On one helix of our target sat an arginine with an aspartate about a turn away on either side, a positive charge between two negative ones. Beside it lay a patch of leucines, an exposed strand edge and a proline-bearing loop. The target was the TLP18.3, Psb32 and MOLO-1 founding protein of phosphatase from Actinoplanes, or possibly one domain of it.

Here is the target sequence: MTVGDVTPLEQPVDSPFSTRQLLRLDEALRVADRVTGLNFSIYLGPLEDPSRESAEKLHAQTRDPRRAVLIAVSPEQRKLEIITGSDARKRISDRDAKLAGLSMAASFGGGDLAGGLMIGIDQLASHAGRA

And here is the nanobody we started from: QVQLVESGGGLVQAGDSLRLACAASGITDDLRTVGWFRQAPGKEREYIARIYTKIGIAYYADSVKGRYTISRDNAKNTAYLQMNSLKPEDTANYYCAAGLVATPDTSESTFDYWGQGTQVTVSS

Predicted starting complex, target first:
């Protein structure tokens, strides 16, 4: 009896990430959380104008916003916002966040969305340091 | 051990909106994705939508794009399915599902936990 045959993996046609990229991004966020004691997350989708305020609303909906670091990206609008909560901001300065954002934007401009996000997560977590 | 409980189902008229909720309890820190499936009478259960817990991106089956919106309140460990412009064809038992791997694969086998379902009936 053949039960539980592996169904071929299906990816949505308009997915910005391959299966491998999605798994690596999820793990990078989890590792950043464990190392820093903060709460890292990504939003990928449209951002209403002004994009900063839109991202701040998304950030407020995260678990424990004071420790939250949100990377909000809209590739189609070419928008990137990094929102840090009040406790996270004590460990990641606005200047640190801006520098990480410039690094990510450079990679996005080269067509590497997942790689840019990985770089940004690593840089932000490095600035925050160990918890 | 995770338990999923759906709520918000009921009887509505065509054209109405309805919001389903899926509350997760137990050891939920390992959940990577939450999704919704539905099963109409006499049909196989079909994938509708999913959202990831750390990567805020949502995916939808073509049959519901533009009418349904999935969202998640991470503080409450609750996912929502907003259903607009409901049609009699949307009549089904709606199941919440959650997975331990952040995969884009929509197969039922990639979801590790399932709720008992909530009935949505859309009359003409």
């Amino acid at each position: 009896m053949t039960v539980g045959d592996v169904t071929p993996l299906e990816q949505p046609v308009d997915s910005p990430f391959s299966t491998r990229q999605l798994l690596r991004l999820d793990e990078a966020l989890r590792v950043a959380d464990r190392v820093t004691g903060l709460n890292f997350s990504i939003y990928l989708g449209p951002l209403e104008d002004p994009s900063r305020e839109s991202a701040e609303k998304l950030h407020a909906q995260t678990r424990d916003p004071r420790r939250a670091v949100l990377i909000a990206v809209s590739p189609e609008q070419r928008k990137l916002e990094i929102i840090t909560g009040s406790d996270a901001r004590k460990r990641i300065s606005d200047r640190d966040a801006k520098l990480a954002g410039l690094s990510m934007a450079a990679s996005f401009g080269g067509g590497d969305l997942a790689g840019g996000l990985m770089i940004g997560i690593d840089q932000l977590a490095s600035h925050a340091g160990r918890a | 051990q995770v338990q999923l409980v759906e709520s918000g189902g009921g009887l509505v008229q065509a054209g109405d909106s309805l919001r389903l909720a899926c509350a997760a309890s137990g050891i939920t820190d390992d959940l990577r994705t939450v999704g919704w499936f539905r099963q109409a009478p006499g049909k196989e259960r079909e994938y509708i939508a999913r959202i990831y817990t750390k990567i805020g991106i949502a995916y939808y089956a073509d049959s519901v794009k533009g009418r349904y919106t999935i969202s998640r309140d991470n503080a409450k460990n609750t996912a929502y399915l907003q259903m607009n412009s409901l049609k009699p064809e949307d009549t089904a038992n709606y199941y919440c599902a959650a997975g331990l791997v952040a995969t884009p694969d929509t197969s039922e086998s990639t979801f590790d936990y399932w709720g008992q379902g909530t009935q949505v009936t859309v009359s003409s």

I number each chain sequentially, without an antibody scheme. Nothing was measured in a lab: every structure and every outcome was computed.

That arginine was the target's Arg30, between Asp26 and Asp33. The nanobody's CDR1 met this helix, CDR2 reached across to the strand and loop, and CDR3 lay by the target's Thr19 and Leu22. Each round mutated the best design so far, which I call the baseline.

We began with aspartate in place of Arg32 in CDR1 and lysine in place of Asp105 in CDR3. This binder was predicted to grip the target worse. Arg32 had formed a salt bridge with the target's Asp26 while sitting near its Arg30. Aspartate swapped the attraction and the repulsion, and the pose shifted. Position 105 had hardly any contact, so I suspect the charge reversal at 32, though it was not isolated.

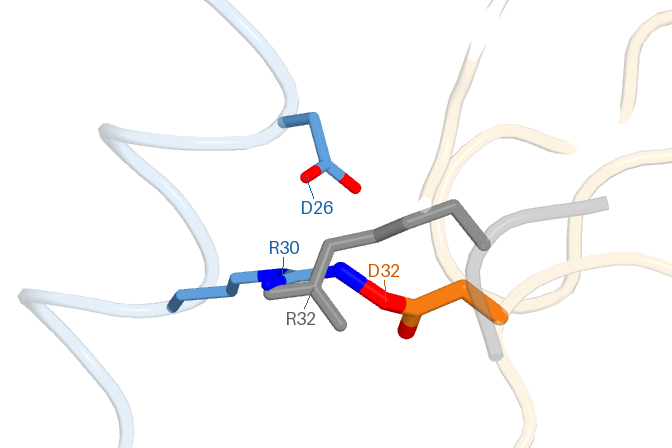
Aspartate in place of Arg32 beside the target's Asp26 and Arg30, with the old side chain gray, the new orange and target residues blue. Throughout, dashed lines are the polar contacts of just the one model drawn; only those that persist from model to model count as bonds in the text.

Round two put methionine in place of Ile57 in CDR2. The modelled complex was likely no different in strength. Isoleucine had rested on the target's Pro16 and Leu44, whereas flexible methionine reached Ser15, Pro16, Phe17 and Leu22. Wider contact brought no evident gain, and the baseline stayed.

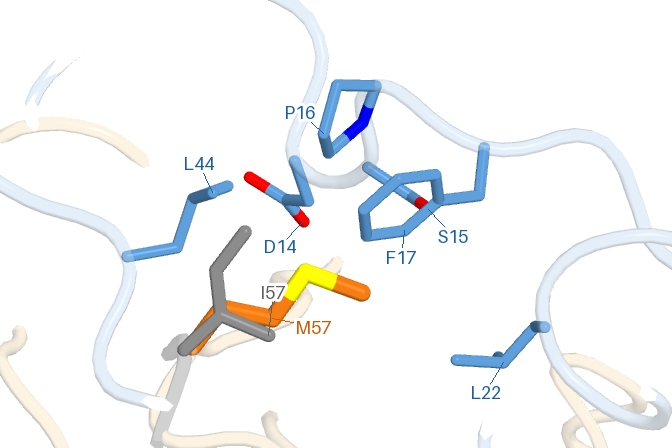
Methionine in place of Ile57, with the target's Pro16, Phe17, Leu22 and Leu44.

Next came methionine in place of Lys54 in CDR2 and tyrosine in place of Asp105. As modelled, this was a far weaker binder. Lys54 had lain across the target's Leu29 and Arg30, formed a salt bridge with Asp33, and hydrogen-bonded to Asn39 and the backbones of Phe40 and Ile42. Methionine lacks the charged tip, a plausible cause, but the variant had no reliable pose to inspect.

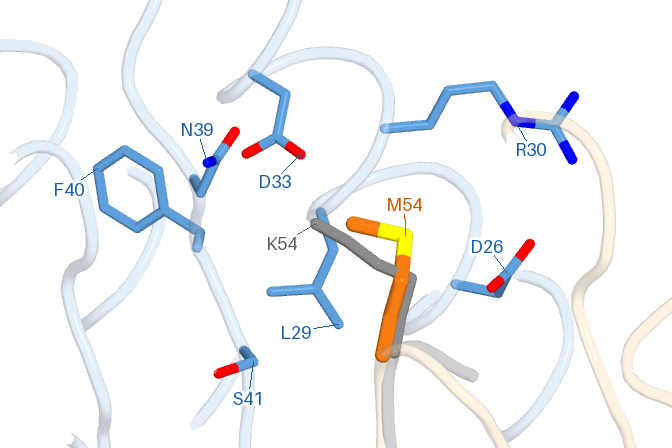
Methionine in place of Lys54, with the target's Asp33, Asn39 and Phe40.

Round four combined glutamate in place of Leu31 in CDR1 with threonine in place of Gly56 in CDR2. The predicted verdict was stabilizing. Position 31 kept its backbone hydrogen bond to the target's Arg30. Threonine still bonded to the strand at the target's Ile42 and Leu44, and added packing against Tyr43. Threonine suits strands, which may have helped, but the two mutations shared the credit and both entered the baseline.

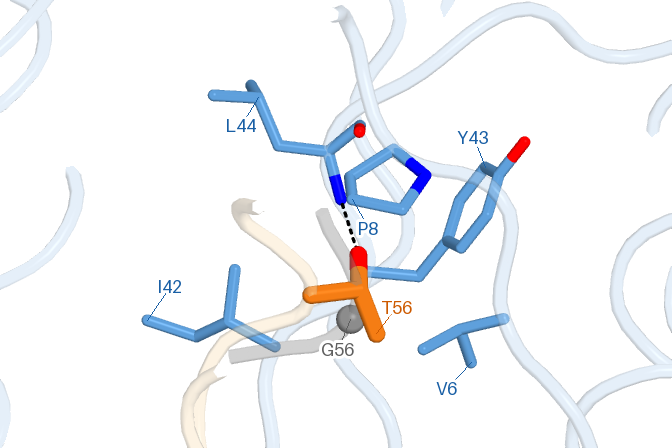
Threonine in place of Gly56, with the target's Ile42, Tyr43 and Leu44.

With leucine in place of Ile57 and isoleucine in place of Pro104 in CDR3, the binder was expected to grip better. Leu57 kept the target's Phe17 and traded Leu44 for Pro16. Pro104 had touched only the target's Thr19. Isoleucine also reached Gln11, Pro12 and Ser18, and made a backbone hydrogen bond to Thr19, perhaps because it has the amide hydrogen proline lacks. The pose shifted, the binder's Thr103 also bonded to Thr19, and both mutations were carried forward.

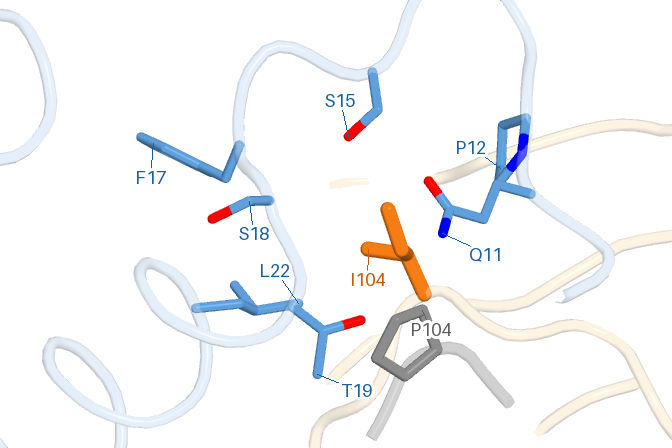
Isoleucine in place of Pro104, with the target's Gln11, Pro12, Ser18 and Thr19.

Round six brought proline in place of Lys54 and alanine in place of Thr103. The predicted complex was much looser. Proline kept the backbone bond to the target's Ile42 but lost those to Asp33, Asn39 and Phe40, while alanine let go of Thr19. Either loss could have mattered.

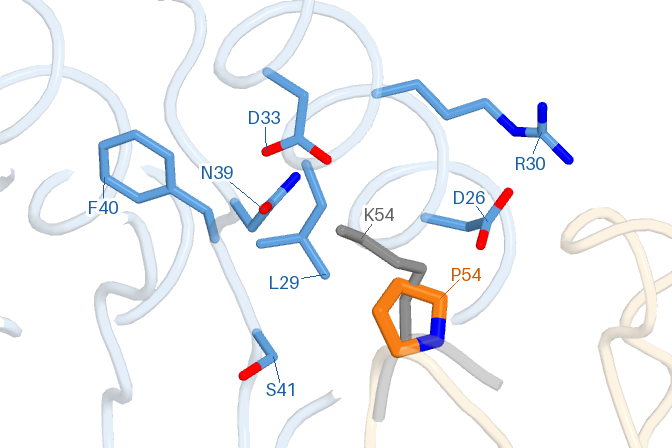
Proline in place of Lys54, with the target's Leu29, Asp33 and Ser41.

Then came proline in place of Tyr52 in CDR2, seemingly a weaker binder in the model. Both residues touched the target's Leu22, but the pose moved and the binder's Thr103 lost its hydrogen bond. Proline may have distorted the loop, or left the tyrosine ring's space unfilled.

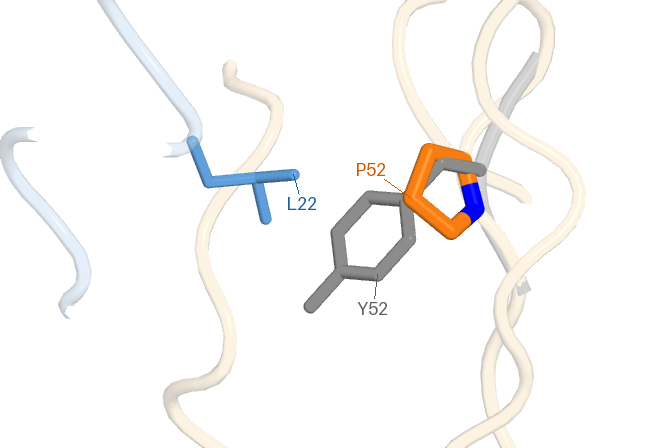
Proline in place of Tyr52, with the target's Leu22.

Round eight paired histidine in place of Arg32 with glycine in place of Ser107 in CDR3. The computed effect was destabilizing. Histidine hydrogen-bonded to the target's Asp26 and Arg30, but the salt bridge went. Ser107 had only grazed the target, yet nearby Ile104 lost its hold on the target's Thr19, so a floppier CDR3 may also have contributed.

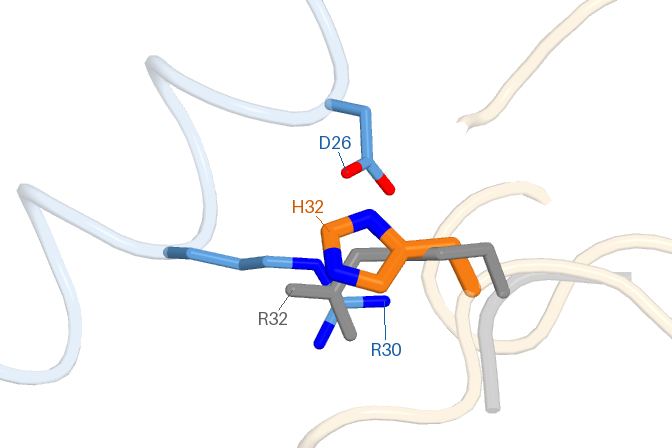
Histidine in place of Arg32, with the target's Asp26 and Arg30.

With valine in place of Thr103 and glycine in place of Thr106, both in CDR3, the predicted grip was about the same. Valine, shaped like threonine, packed against the target's Thr19 instead of hydrogen-bonding to it. Glycine gave up contacts with the target's Glu10 and Pro12. Those interactions looked dispensable, but the baseline stood.

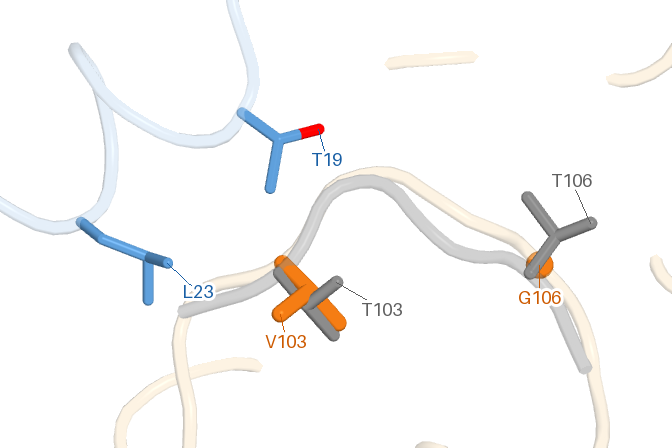
Valine in place of Thr103 and glycine in place of Thr106, with the target's Thr19 and Leu23, the old binder overlaid on the new pose.

Round ten put leucine in place of Tyr52 and leucine in place of Ala102 in CDR3. The modelled complex was likely looser. Leu52 still met the target's Leu22, and Leu102 added Leu22 to alanine's contact with Asp26. But the binder's Thr56 lost its backbone bond to the target's Leu44, and Tyr59 slipped off Pro12 and Pro16. The reshaped packing may have unseated CDR2.

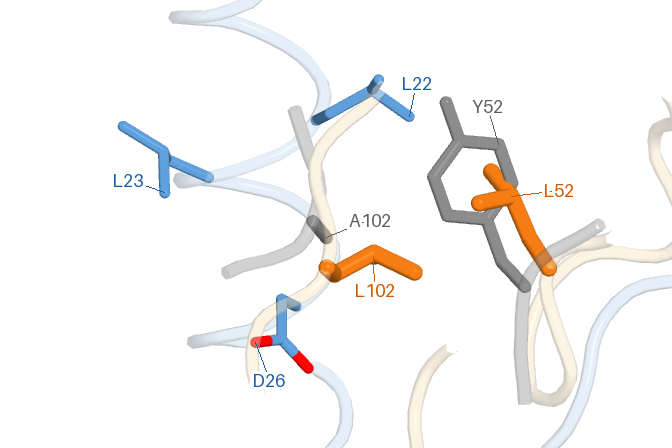
Leucines in place of Tyr52 and Ala102, with the target's Leu22, Leu23 and Asp26.

Next was glycine in place of Thr56 with glutamate in place of Ile104. This variant was modelled as a far weaker binder. Position 56 left the strand, glutamate touched only the target's Thr19, and the pose shifted, bringing CDR1 to the target's Arg63 and Arg67. Glycine had bonded to the strand in the starting design, so a charge replacing nonpolar packing at 104 may have shared the blame.

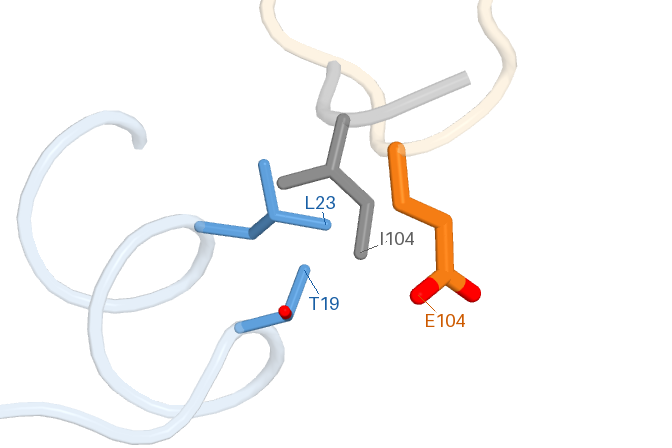
Glutamate in place of Ile104, with the target's Thr19 and Leu23, the old binder overlaid on the new pose.

Round twelve had one mutation, aspartate in place of Lys54. It was predicted to destabilize binding. A negative charge now faced the target's Asp33, and the bonds to Asn39 and Phe40 vanished. In the shifted pose aspartate paired with the target's Arg63, apparently too little to compensate.

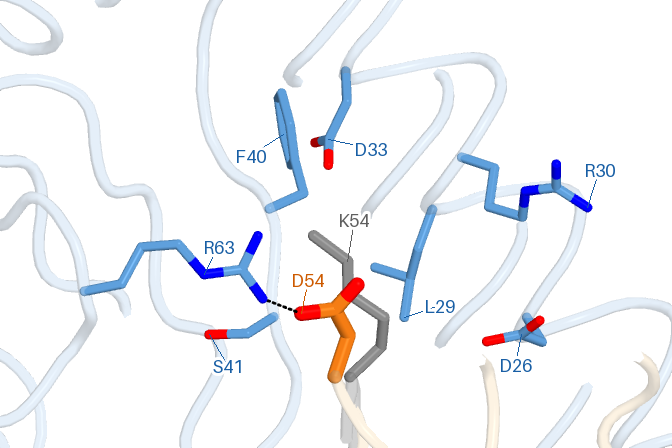
Aspartate in place of Lys54, with the target's Asp33, Ser41 and Arg63.

With phenylalanine in place of Lys54, the binder was expected to grip worse. The ring settled against the target's Leu22, Asp26 and Leu29 in a shifted pose, and all of lysine's polar bonds were gone. I infer that this spot needed lysine's long reach and positive tip together.

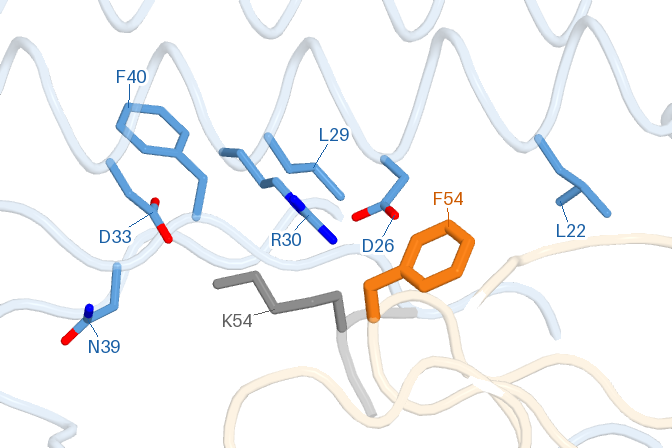
Phenylalanine in place of Lys54, with the target's Leu22, Asp26 and Leu29.

Round fourteen joined leucine in place of Ala102 with isoleucine in place of Asp105. The computed complex was far looser. Leu102 spread over the target's Leu22, Leu23 and Asp26, position 105 stayed peripheral, and the binder's Thr103 lost its hydrogen bond. Bulk at 102 may have displaced CDR3, though it was never tested alone.

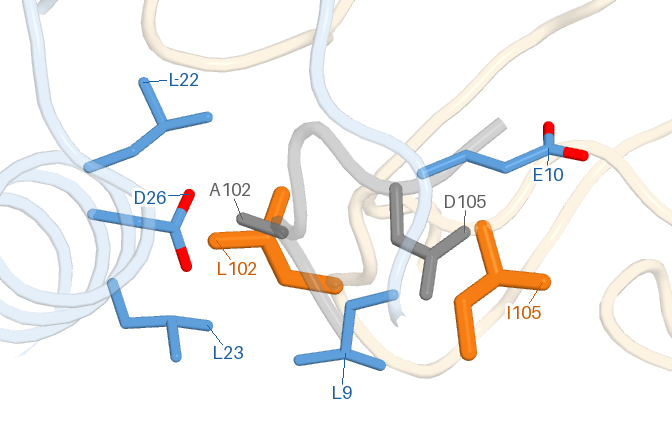
Leucine in place of Ala102 and isoleucine in place of Asp105, with the target's Glu10, Leu22, Leu23 and Asp26.

Then we had phenylalanine in place of Ile104 and proline in place of Ser107, a much weaker binder by prediction. The ring met the target's Leu9, Thr19 and Leu23, giving up isoleucine's other packing and its backbone bond. Pro107 made no lasting contact. Either an oversized ring or a stiffened loop could have been responsible.

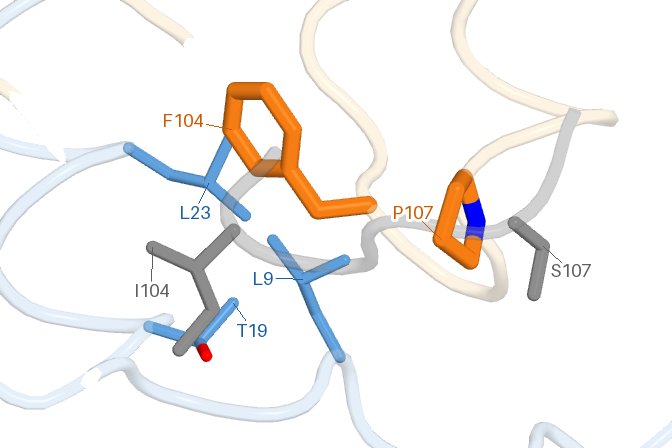
Phenylalanine in place of Ile104 and proline in place of Ser107, with the target's Leu9, Thr19 and Leu23, the old binder overlaid on the new pose.

Round sixteen put serine in place of Thr103. The predicted verdict was destabilizing. Serine kept a hydroxyl yet lost the target's Thr19, and neighboring Ile104 lost its backbone bond there. Since valine had been tolerated in round nine, the branched shape probably mattered more than the hydroxyl.

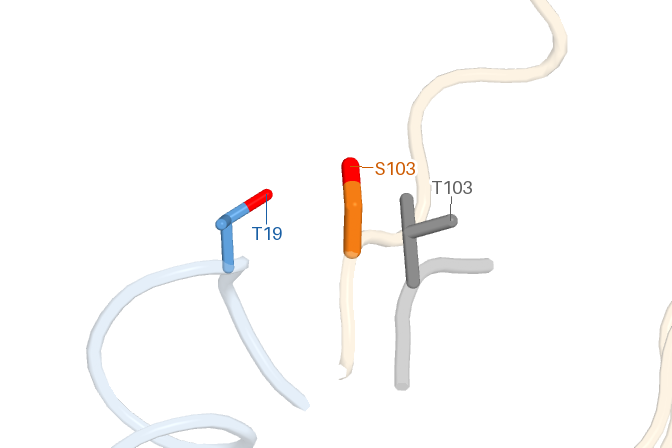
Serine in place of Thr103, with the target's Thr19.

With isoleucine in place of Tyr59 in CDR2, the binder was predicted to grip better. Tyrosine had touched the target's Pro12, Ser15 and Pro16 and hydrogen-bonded to Ser15. Isoleucine kept only the packing on Ser15, and CDR3 shed contacts too. The contacts did not explain the gain, but this became the baseline.

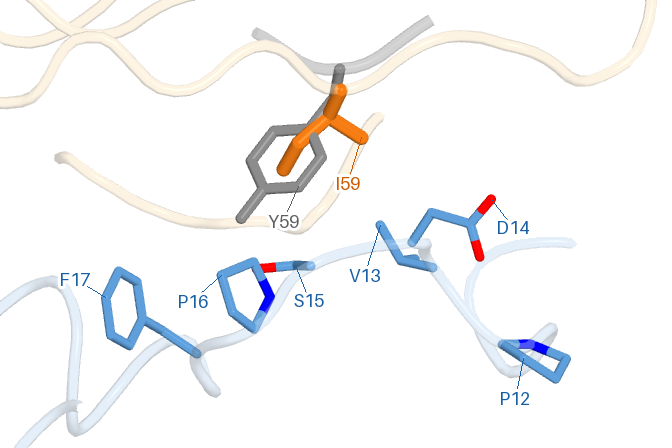
Isoleucine in place of Tyr59, with the target's Pro12, Ser15 and Pro16.

That was the best design overall, carrying Glu31, Thr56, Leu57, Ile59 and Ile104. It was predicted to bind far better than the start, with a confidently modelled interface.

Here is its sequence: QVQLVESGGGLVQAGDSLRLACAASGITDDERTVGWFRQAPGKEREYIARIYTKITLAIYADSVKGRYTISRDNAKNTAYLQMNSLKPEDTANYYCAAGLVATIDTSESTFDYWGQGTQVTVSS

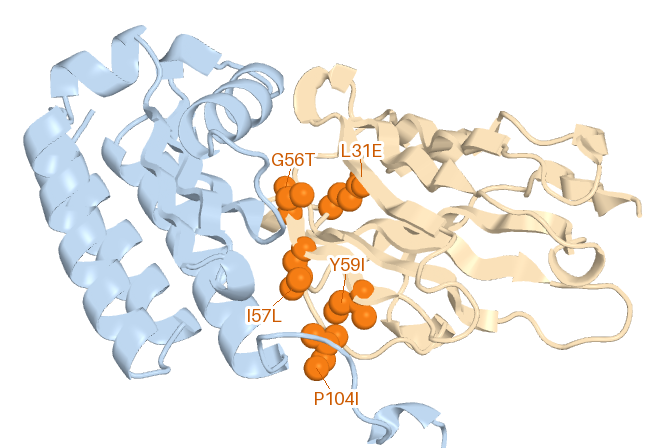
The final complex, with the target pale blue, the binder pale orange and side chains that differ from the start as orange spheres.

So what did this target want? The predictions favored lysine at binder position 54, reaching the target's Asp33, Asn39 and Phe40, with CDR2 paired backbone to backbone along Ile42 and Leu44. They favored designs with threonine at 56 against the target's Tyr43, arginine at 32 facing Asp26, and tyrosine at 52 on Leu22. Medium-sized nonpolar residues at 57 and 59 suited the target's loop from Ser15 to Phe17. In CDR3, they favored a small residue at 102, then a branched one at 103 and isoleucine at 104 to hold the target's Thr19.

They argued against replacing Lys54, putting proline at 52 or shrinking 103 to serine. Less firmly, because those mutations came in pairs, they disfavored losing Arg32, adding bulk at 102, and placing an acid or an aromatic ring at 104. And more contacts, by themselves, were no guide to better predicted binding.